Target, an AMIN domain-containing protein from unclassified Nitrospira: MHIRITCRRLLLFGLTALLLCTLGMAPHPSSEVHLWELLSAPSSPDQPQITRQPWVIRAQKIRLHQTILDMLRDPKLPVPSGIILDLTSDTSHEMVIDSKTPGALSTTIIQGHAQKVADSDIILVIKDRSIAGTIRMDTRVFRIQSTGDNEHLLVEINPEKLPPD

Starting minibinder: MARRRPVRFDVRSVRNHRDDELLFLLRAIVGGNDAETIVDNVRALFMGRARIELSDDERTLTITTRNSTYVFEAEEA

Co-folded model of the target and the binder:
């Protein structure tokens, strides 16, 4: 289920803002360039075991925007620009893709960094409709992992508490 | 532009491995790119917390963490 309602709601509000001269300047018009949507993150008794580990600062379900994922995976499509990674409800960064290459095991590897964050590294491994990877922004570290059933978790990790590999 | 040949490494040995997902990710990223790019991607995957050694002939990639050692050998000589 795509969250086209959010984009249409923002577009509709943009049309309304034209009447108010406030939101018409920056309609959410031309692209849904967010790679995923953060889902509401209530505590869930059915959350995977990973969310209870001592190195987990926060964990949040995400829904991948499959159209954007397909553009990243397909070697014949141009590398899109302006892809936004939403890390928390208050924190988002634009990914600058430094390379898109095939990986082993029928994967696609996206390597990049965050725009305006000099000490950042992003590595995403895409297989079929799933993604996994690591996002480091200065001292903050996030991992994306599949939980089955086309669901994914975005997990912020305290790397000082990670167990031996 | 002096772009180096893509290399595909495959696992030769693992000591003290405990994370099958991490191993899968690592196996995915050690191919499809030149060796220098692979090393950079591995460094990113381990968040800078691993020692990464590429042999002089670039055929052996060794990744040492606090409690694990991963050894990969190039398949496309």
């Amino acid at each position: 289920m795509h969250i086209r309602i959010t984009c249409r709601r923002l577009l509709l509000f943009g049309l309304t803002a034209l009447l108010l001269c406030t939101l018409g300047m920056a309609p959410h018009p031309s692209s849904e360039v967010h790679l995923w949507e953060l889902l509401s993150a209530p505590s869930s008794p059915d959350q995977p075991q990973i969310t209870r580990q001592p190195w987990v600062i926060r964990a949040q379900k995400i829904r991948l925007h499959q159209t954007i994922l397909d553009m990243l995976r397909d070697p014949k499509l141009p590398v899109p620009s302006g892809i936004i990674l939403d890390l928390t409800s208050d924190t988002s960064h634009e990914m600058v893709i430094d390379s898109k290459t095939p990986g082993a095991l029928s994967t696609t590897i996206i390597q990049g960094h965050a725009q305006k964050v000099a000490d950042s590294d992003i590595i995403l491994v895409i297989k079929d409709r799933s993604i996994a990877g690591t996002i480091r922004m200065d001292t903050r570290v996030f991992r994306i992992q599949s939980t089955g059933d086309n669901e994914h978790l975005l997990v912020e990790i305290n790397p000082e508490k990670l167990p031996p590999d | 532009m002096a772009r180096r040949r893509p290399v595909r490494f495959d696992v030769r040995s693992v000591r003290n491995h405990r994370d099958d997902e991490l191993l899968f990710l690592l196996r995915a990223i050690v191919g499809g790119n030149d060796a220098e790019t692979i090393v950079d991607n591995v460094r990113a995957l381990f968040m800078g917390r691993a020692r990464i050694e590429l042999s002089d002939d670039e055929r052996t990639l060794t990744i040492t963490t606090r409690n694990s050692t991963y050894v990969f050998e190039a398949e496309e000589a």

All structures and effects described here were predicted computationally and assessed at the binding interface, not measured.

## Step 1: Ala28Gly + Asn67Gln

In binder helix 1, Ala28 shared a backbone hydrogen bond with target Ala104 and rested against Thr107, while the binder's loop residue Asn67 grazed target Pro164. Upon mutation, the complex was predicted to form far less readily. No reliable pose emerged. Glycine may have loosened the helix, although neither mutation was tested alone.

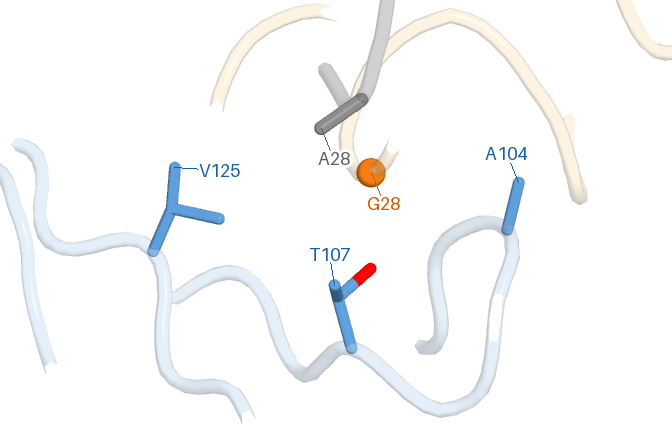
Ala28Gly (old side chain gray, new orange) with target Ala104, Thr107 and Val125 (blue). In every panel, a dashed line is a polar contact in that particular model; only those that persist from model to model count as bonds in the text.

## Step 2: Glu21Asp

Glu21 of binder helix 1 lay against target Gln145. Carrying Glu21Asp, the binder roughly matched its parent, still the starting design, in predicted binding. The shorter aspartate only brushed target Gln145 and Ser146, suggesting that close packing here mattered little.

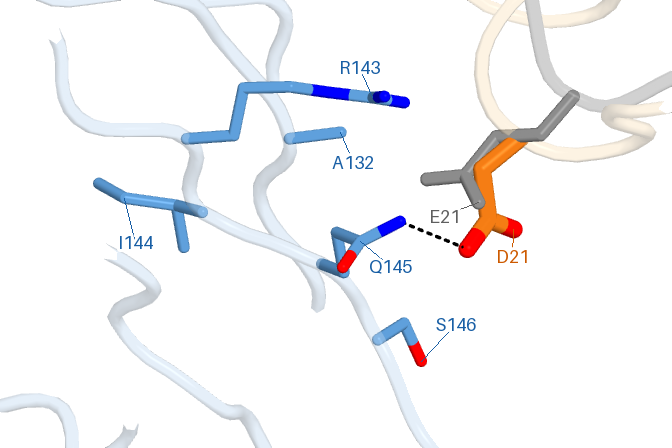
Glu21Asp with target Ala132, Gln145 and Ser146.

## Step 3: Arg66Leu

Binder loop residue Arg66 made slight contact with target Asp165. Arg66Leu left predicted binding essentially unchanged and was not retained. Leucine settled against target Pro164, a nonpolar contact that apparently offered no net benefit.

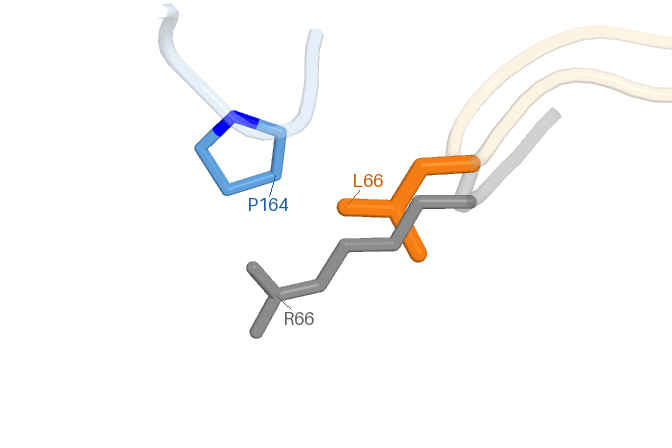
Arg66Leu with target Pro164.

## Step 4: Gly31Asp

Binder loop residue Gly31 skimmed target Pro102, Gly103, Ala104 and Ile109. Compared with the parent, Gly31Asp produced looser predicted binding. Aspartate pressed against target Ala104, but binder Arg27 lost contact with target Leu105. A side chain here may have crowded the interface.

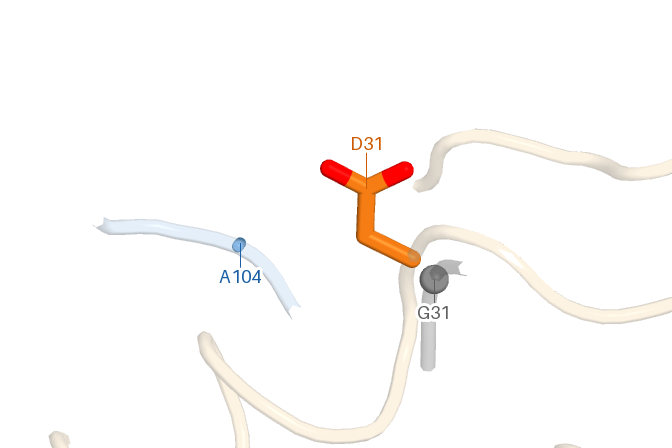
Gly31Asp with target Ala104.

## Step 5: Gly32Asn + Asn67Ser

Both binder loop residues made only glancing contacts, Gly32 with target Thr101 and Pro102, and Asn67 with target Pro164. Upon mutation, the modelled complex formed more readily, and this design became the parent. Binder Asn32 lay against target Gly103 and hydrogen-bonded to its backbone. Binder Ser67 brushed target Asp165, against which binder Arg66 now packed. Either mutation could have supplied the gain.

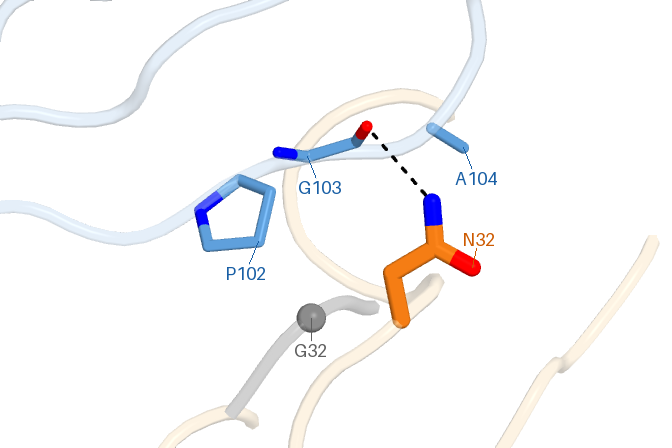
Gly32Asn with target Pro102, Gly103 and Ala104.

## Step 6: Glu21Asp + Asn33Asp

Binder Glu21 contacted target Ala132 and Gln145, and binder loop residue Asn33 hydrogen-bonded to the backbone of target Pro102. With both aspartates, the predicted interaction was far weaker than the parent's. They scarcely reached target Gln145 and Thr101, respectively, and binder Asn32 lost its hold on target Gly103. Since Glu21Asp had been tolerated earlier, the new charge at position 33 was the likelier cause.

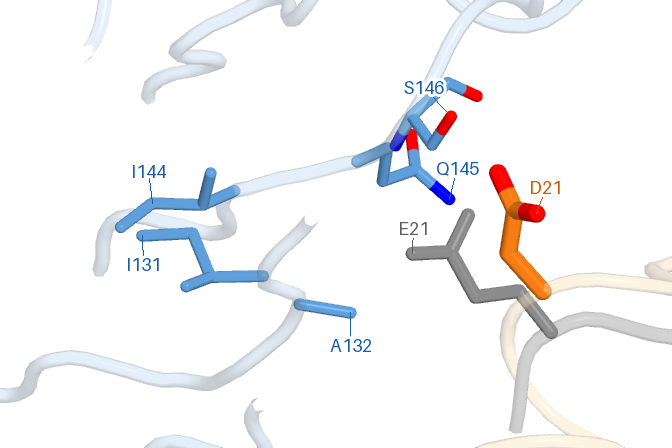
Glu21Asp with target Ile131, Ala132 and Gln145.

## Step 7: Ile29Val

Ile29 of binder helix 1 sat against target Ile109 and Ile123. Ile29Val had little effect on computed binding and was not kept. Valine retained only the contact with target Ile109, so a slightly smaller branched hydrophobic residue appeared sufficient.

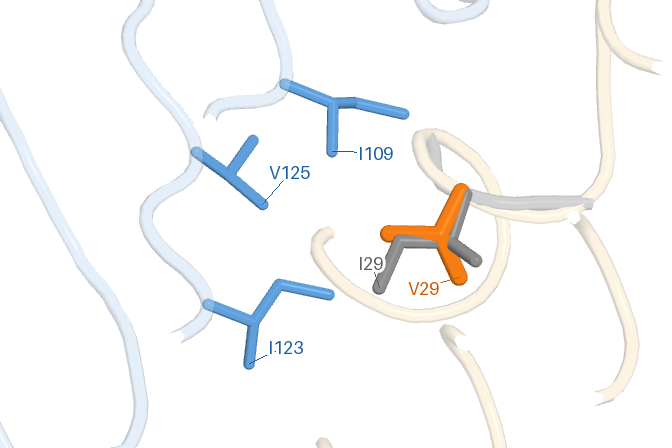
Ile29Val with target Ile109, Ile123 and Val125.

## Step 8: Val11Leu + Asn33Gln

Val11 in binder strand 1 had no persistent target contact, whereas binder Asn33 bonded to the backbone of target Pro102. Relative to the parent, the pair gave looser predicted binding. Leucine remained uninvolved, and the longer glutamine hydrogen-bonded to target Thr101 instead. Binder Asp19 gained a salt bridge with target Arg143, while binder Arg66 left target Asp165. These mixed changes did not clearly explain the decline.

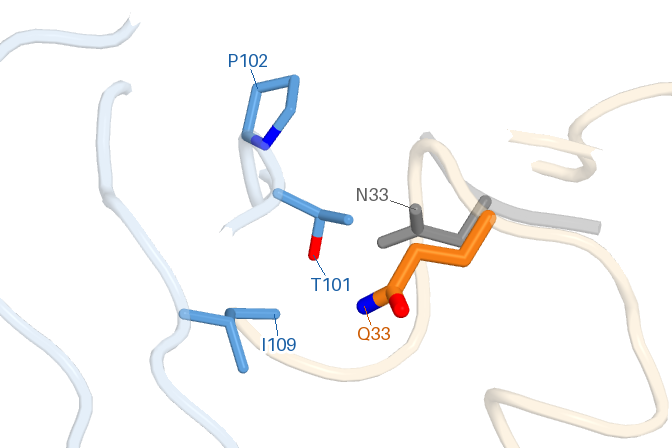
Asn33Gln with target Thr101, Pro102 and Ile109.

## Step 9: Asn32Glu + Arg49Ser

In the binder's loops, Asn32 bonded to the backbone of target Gly103, and Arg49 grazed target Pro159. After both substitutions, the complex was predicted to form less readily. Glutamate lay against target Gly103 and Ala104 without the hydrogen bond, and serine made no lasting contact. A negative charge beside the target backbone or the loss of arginine may have been responsible.

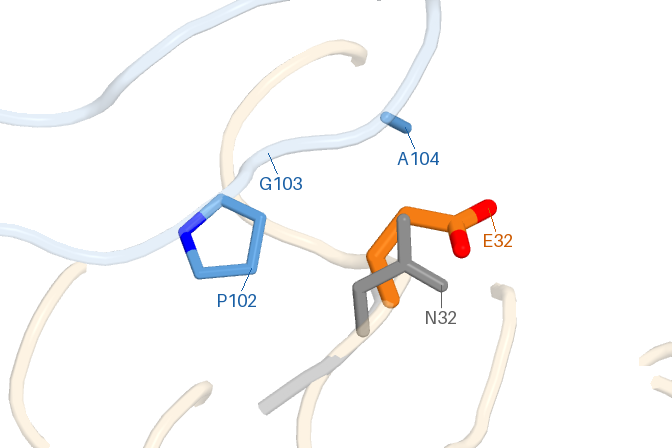
Asn32Glu with target Pro102, Gly103 and Ala104.

## Step 10: Ile29Pro

Binder Ile29 bridged target Ile109 and Ile123. Carrying Ile29Pro, the binder formed a far weaker predicted interaction than the parent and could not be placed with confidence. Proline lacks a backbone amide hydrogen and probably distorted helix 1 where it met the target.

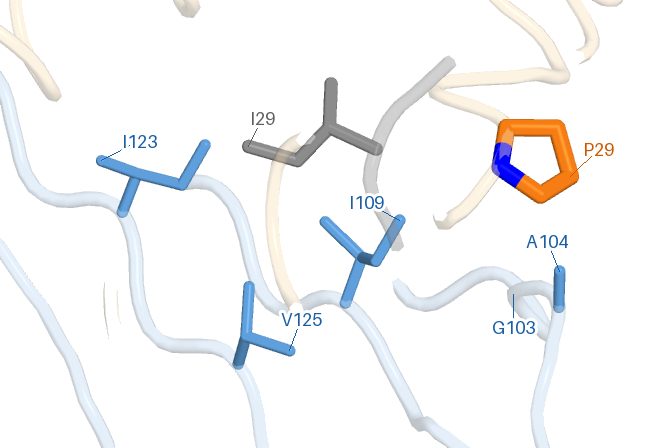
Ile29Pro with target Ala104, Ile109 and Ile123.

## Step 11: Phe24Asn

Phe24 of binder helix 1 lay across target Leu105, Thr107 and Lys127. Phe24Asn impaired predicted binding. Asparagine only skimmed target Leu105, and binder Arg27 and Arg66 lost their packing against target Leu105 and Asp165, respectively. A small polar amide presumably could not replace the ring's broad nonpolar surface.

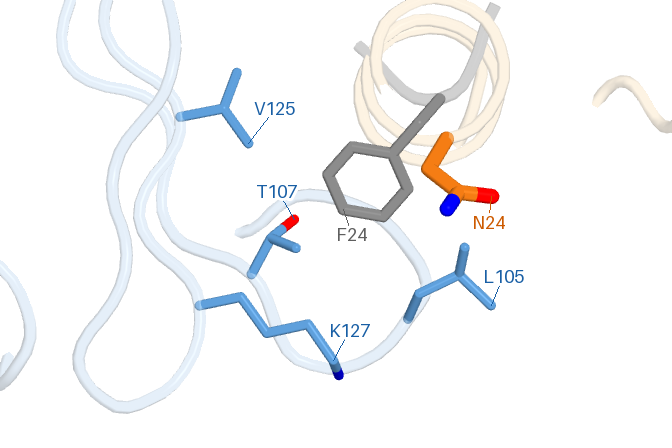
Phe24Asn with target Leu105, Thr107 and Lys127.

## Step 12: Leu25Met + Gly31Leu

Leu25 of binder helix 1 contacted target Val125 and Ala132, and binder Gly31 lightly touched target Pro102 through Ala104. Compared with the parent, the pair produced looser modelled binding. Methionine additionally reached target Gly133, but the new leucine made only marginal contacts. Binder Asn32 and Arg66 disengaged from target Gly103 and Pro164, respectively. As in step 4, bulk at position 31 may have disturbed neighbouring contacts.

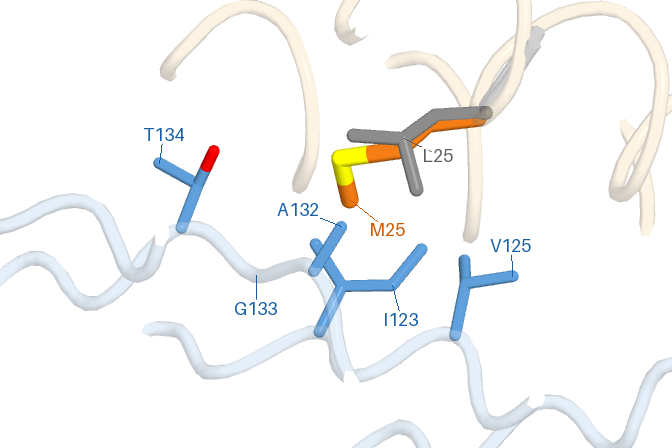
Leu25Met with target Val125, Ala132 and Gly133.

## Step 13: Glu21Tyr + Ala28Trp

Binder Glu21 met target Ala132 and Gln145, while binder Ala28 sat against target Thr107 and bonded to the Ala104 backbone. With both aromatic residues introduced, the complex was predicted to form far less readily, leaving no dependable pose. Tryptophan was plausibly too large for the site, though tyrosine may have contributed.

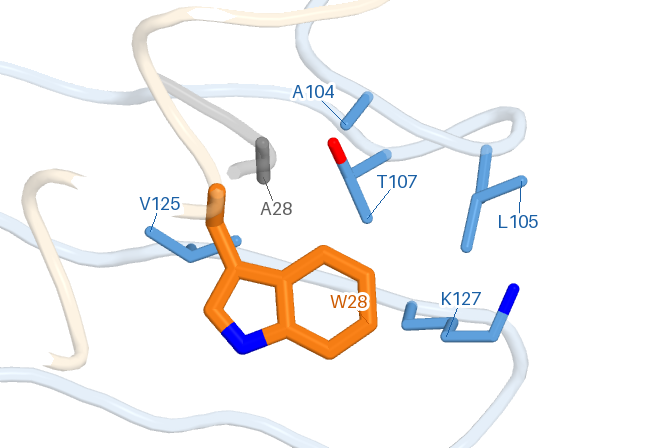
Ala28Trp with target Ala104, Leu105 and Thr107.

## Step 14: Leu25Met

Binder Leu25, resting on target Val125 and Ala132, was now mutated alone. The predicted interaction was stronger than the parent's, and Leu25Met was carried forward. Methionine kept both contacts and added target Gly133, perhaps because its flexible, unbranched chain fitted the strand surface better. Binder Asp19 gained a salt bridge with target Arg143, and binder Arg49 packed against target Pro159. This result implicated Gly31Leu in the decline at step 12.

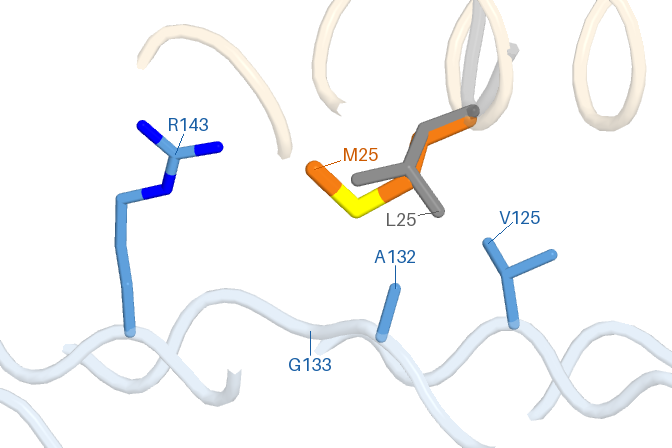
Leu25Met with target Val125, Ala132, Gly133 and Arg143.

## Step 15: Arg27Asp + Ile29Ala

In binder helix 1, Arg27 leaned on target Leu105, and Ile29 on target Ile109, Ile123 and Val125. The double mutation severely impaired predicted binding, and no trustworthy pose remained. Shortening both side chains probably removed nonpolar packing, but this could not be separated from the charge reversal.

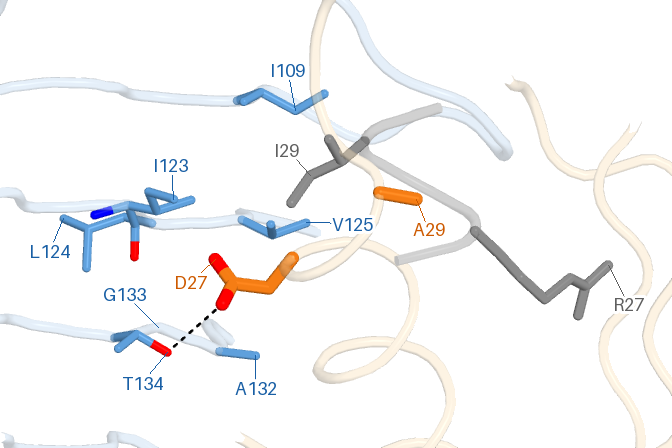
Arg27Asp + Ile29Ala with target Ile109, Ile123 and Val125.

## Step 16: Asn32Gly

Binder Asn32 still hydrogen-bonded to the backbone of target Gly103. Reversion to glycine produced predicted binding about equivalent to that of the parent, which was retained. Glycine merely brushed target Pro102. The hydrogen bond thus seemed dispensable in this background, and Asn67Ser may have contributed to the gain at step 5.

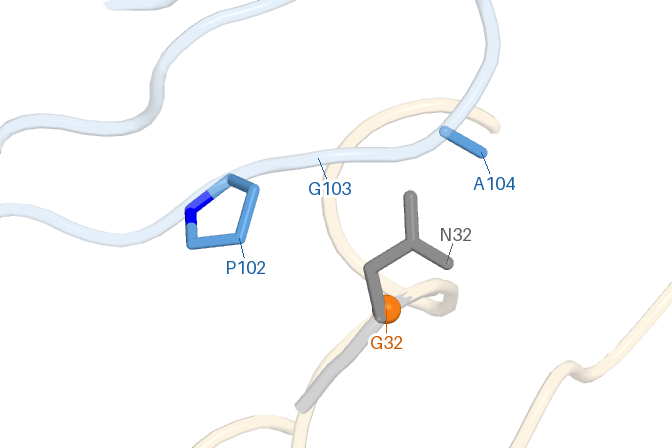
Asn32Gly with target Pro102, Gly103 and Ala104.

## Step 17: Asn41Arg + Met47Ile

Asn41 of binder helix 2 contacted target Ile123, and binder loop residue Met47 lay against target Thr134, Arg136 and Val141. Upon mutation, the modelled complex formed more readily, and both changes were kept. The new arginine hydrogen-bonded to target Ser99, Thr101 and Gln111 while lying along Ile109 and Ile123. Binder Ile47 retained target Arg136 and Val141 but lost Thr134. Arginine's aliphatic stem and polar tip plausibly suited this mixed surface, although neither mutation was isolated.

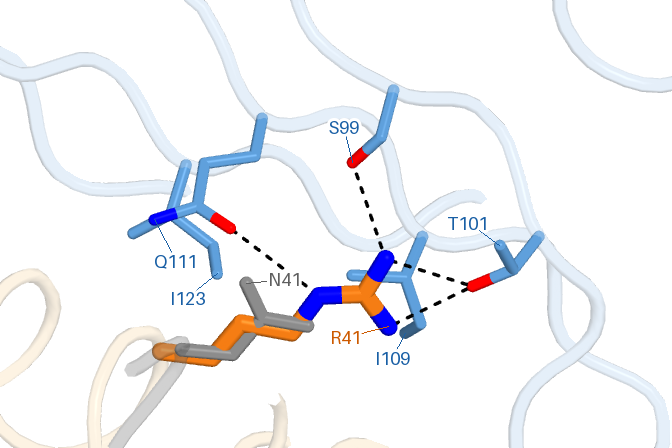
Asn41Arg with target Ser99, Thr101, Ile109, Gln111 and Ile123.

## Final design and target preferences

Best design overall: MARRRPVRFDVRSVRNHRDDELLFMLRAIVGNNDAETIVDRVRALFIGRARIELSDDERTLTITTRSSTYVFEAEEA

This design carried Leu25Met + Gly32Asn + Asn41Arg + Met47Ile + Asn67Ser. Its predicted binding was far better than that of the starting design, and its interface was modelled confidently.

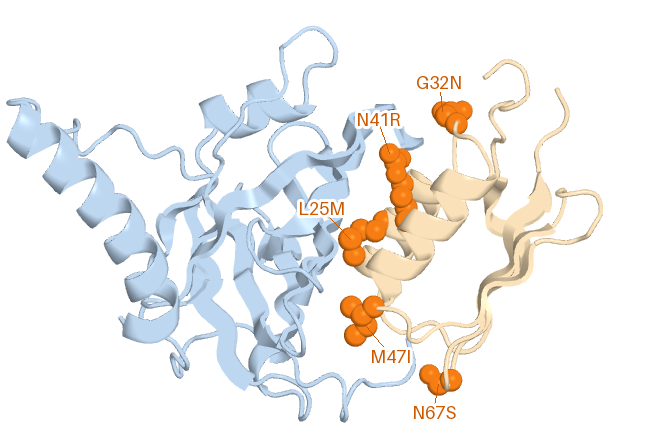
The final complex, with the target pale blue, the binder pale orange and mutated side chains as orange spheres.

The predictions favored a binder whose helix 1 laid a nonpolar face on the target's strands and adjoining Leu105. That face had a large hydrophobic residue such as phenylalanine at 24, methionine over leucine at 25, and isoleucine or valine at 29. Alanine probably suited position 28, where the backbone bonded to target Ala104. Elsewhere in the binder, Arg41, reaching target Ser99, Thr101 and Gln111, was favored together with Ile47. Ser67 was favored together with Asn32, although the latter appeared replaceable by glycine. Binder Gly31 and probably Asn33 were best left unchanged.

The predictions disfavored proline at binder position 29, a small polar residue at 24 and added bulk at 31. On the less certain evidence of paired mutations, they also argued against glycine or tryptophan at 28, acidic residues at 32 or 33, and combining aspartate at 27 with alanine at 29.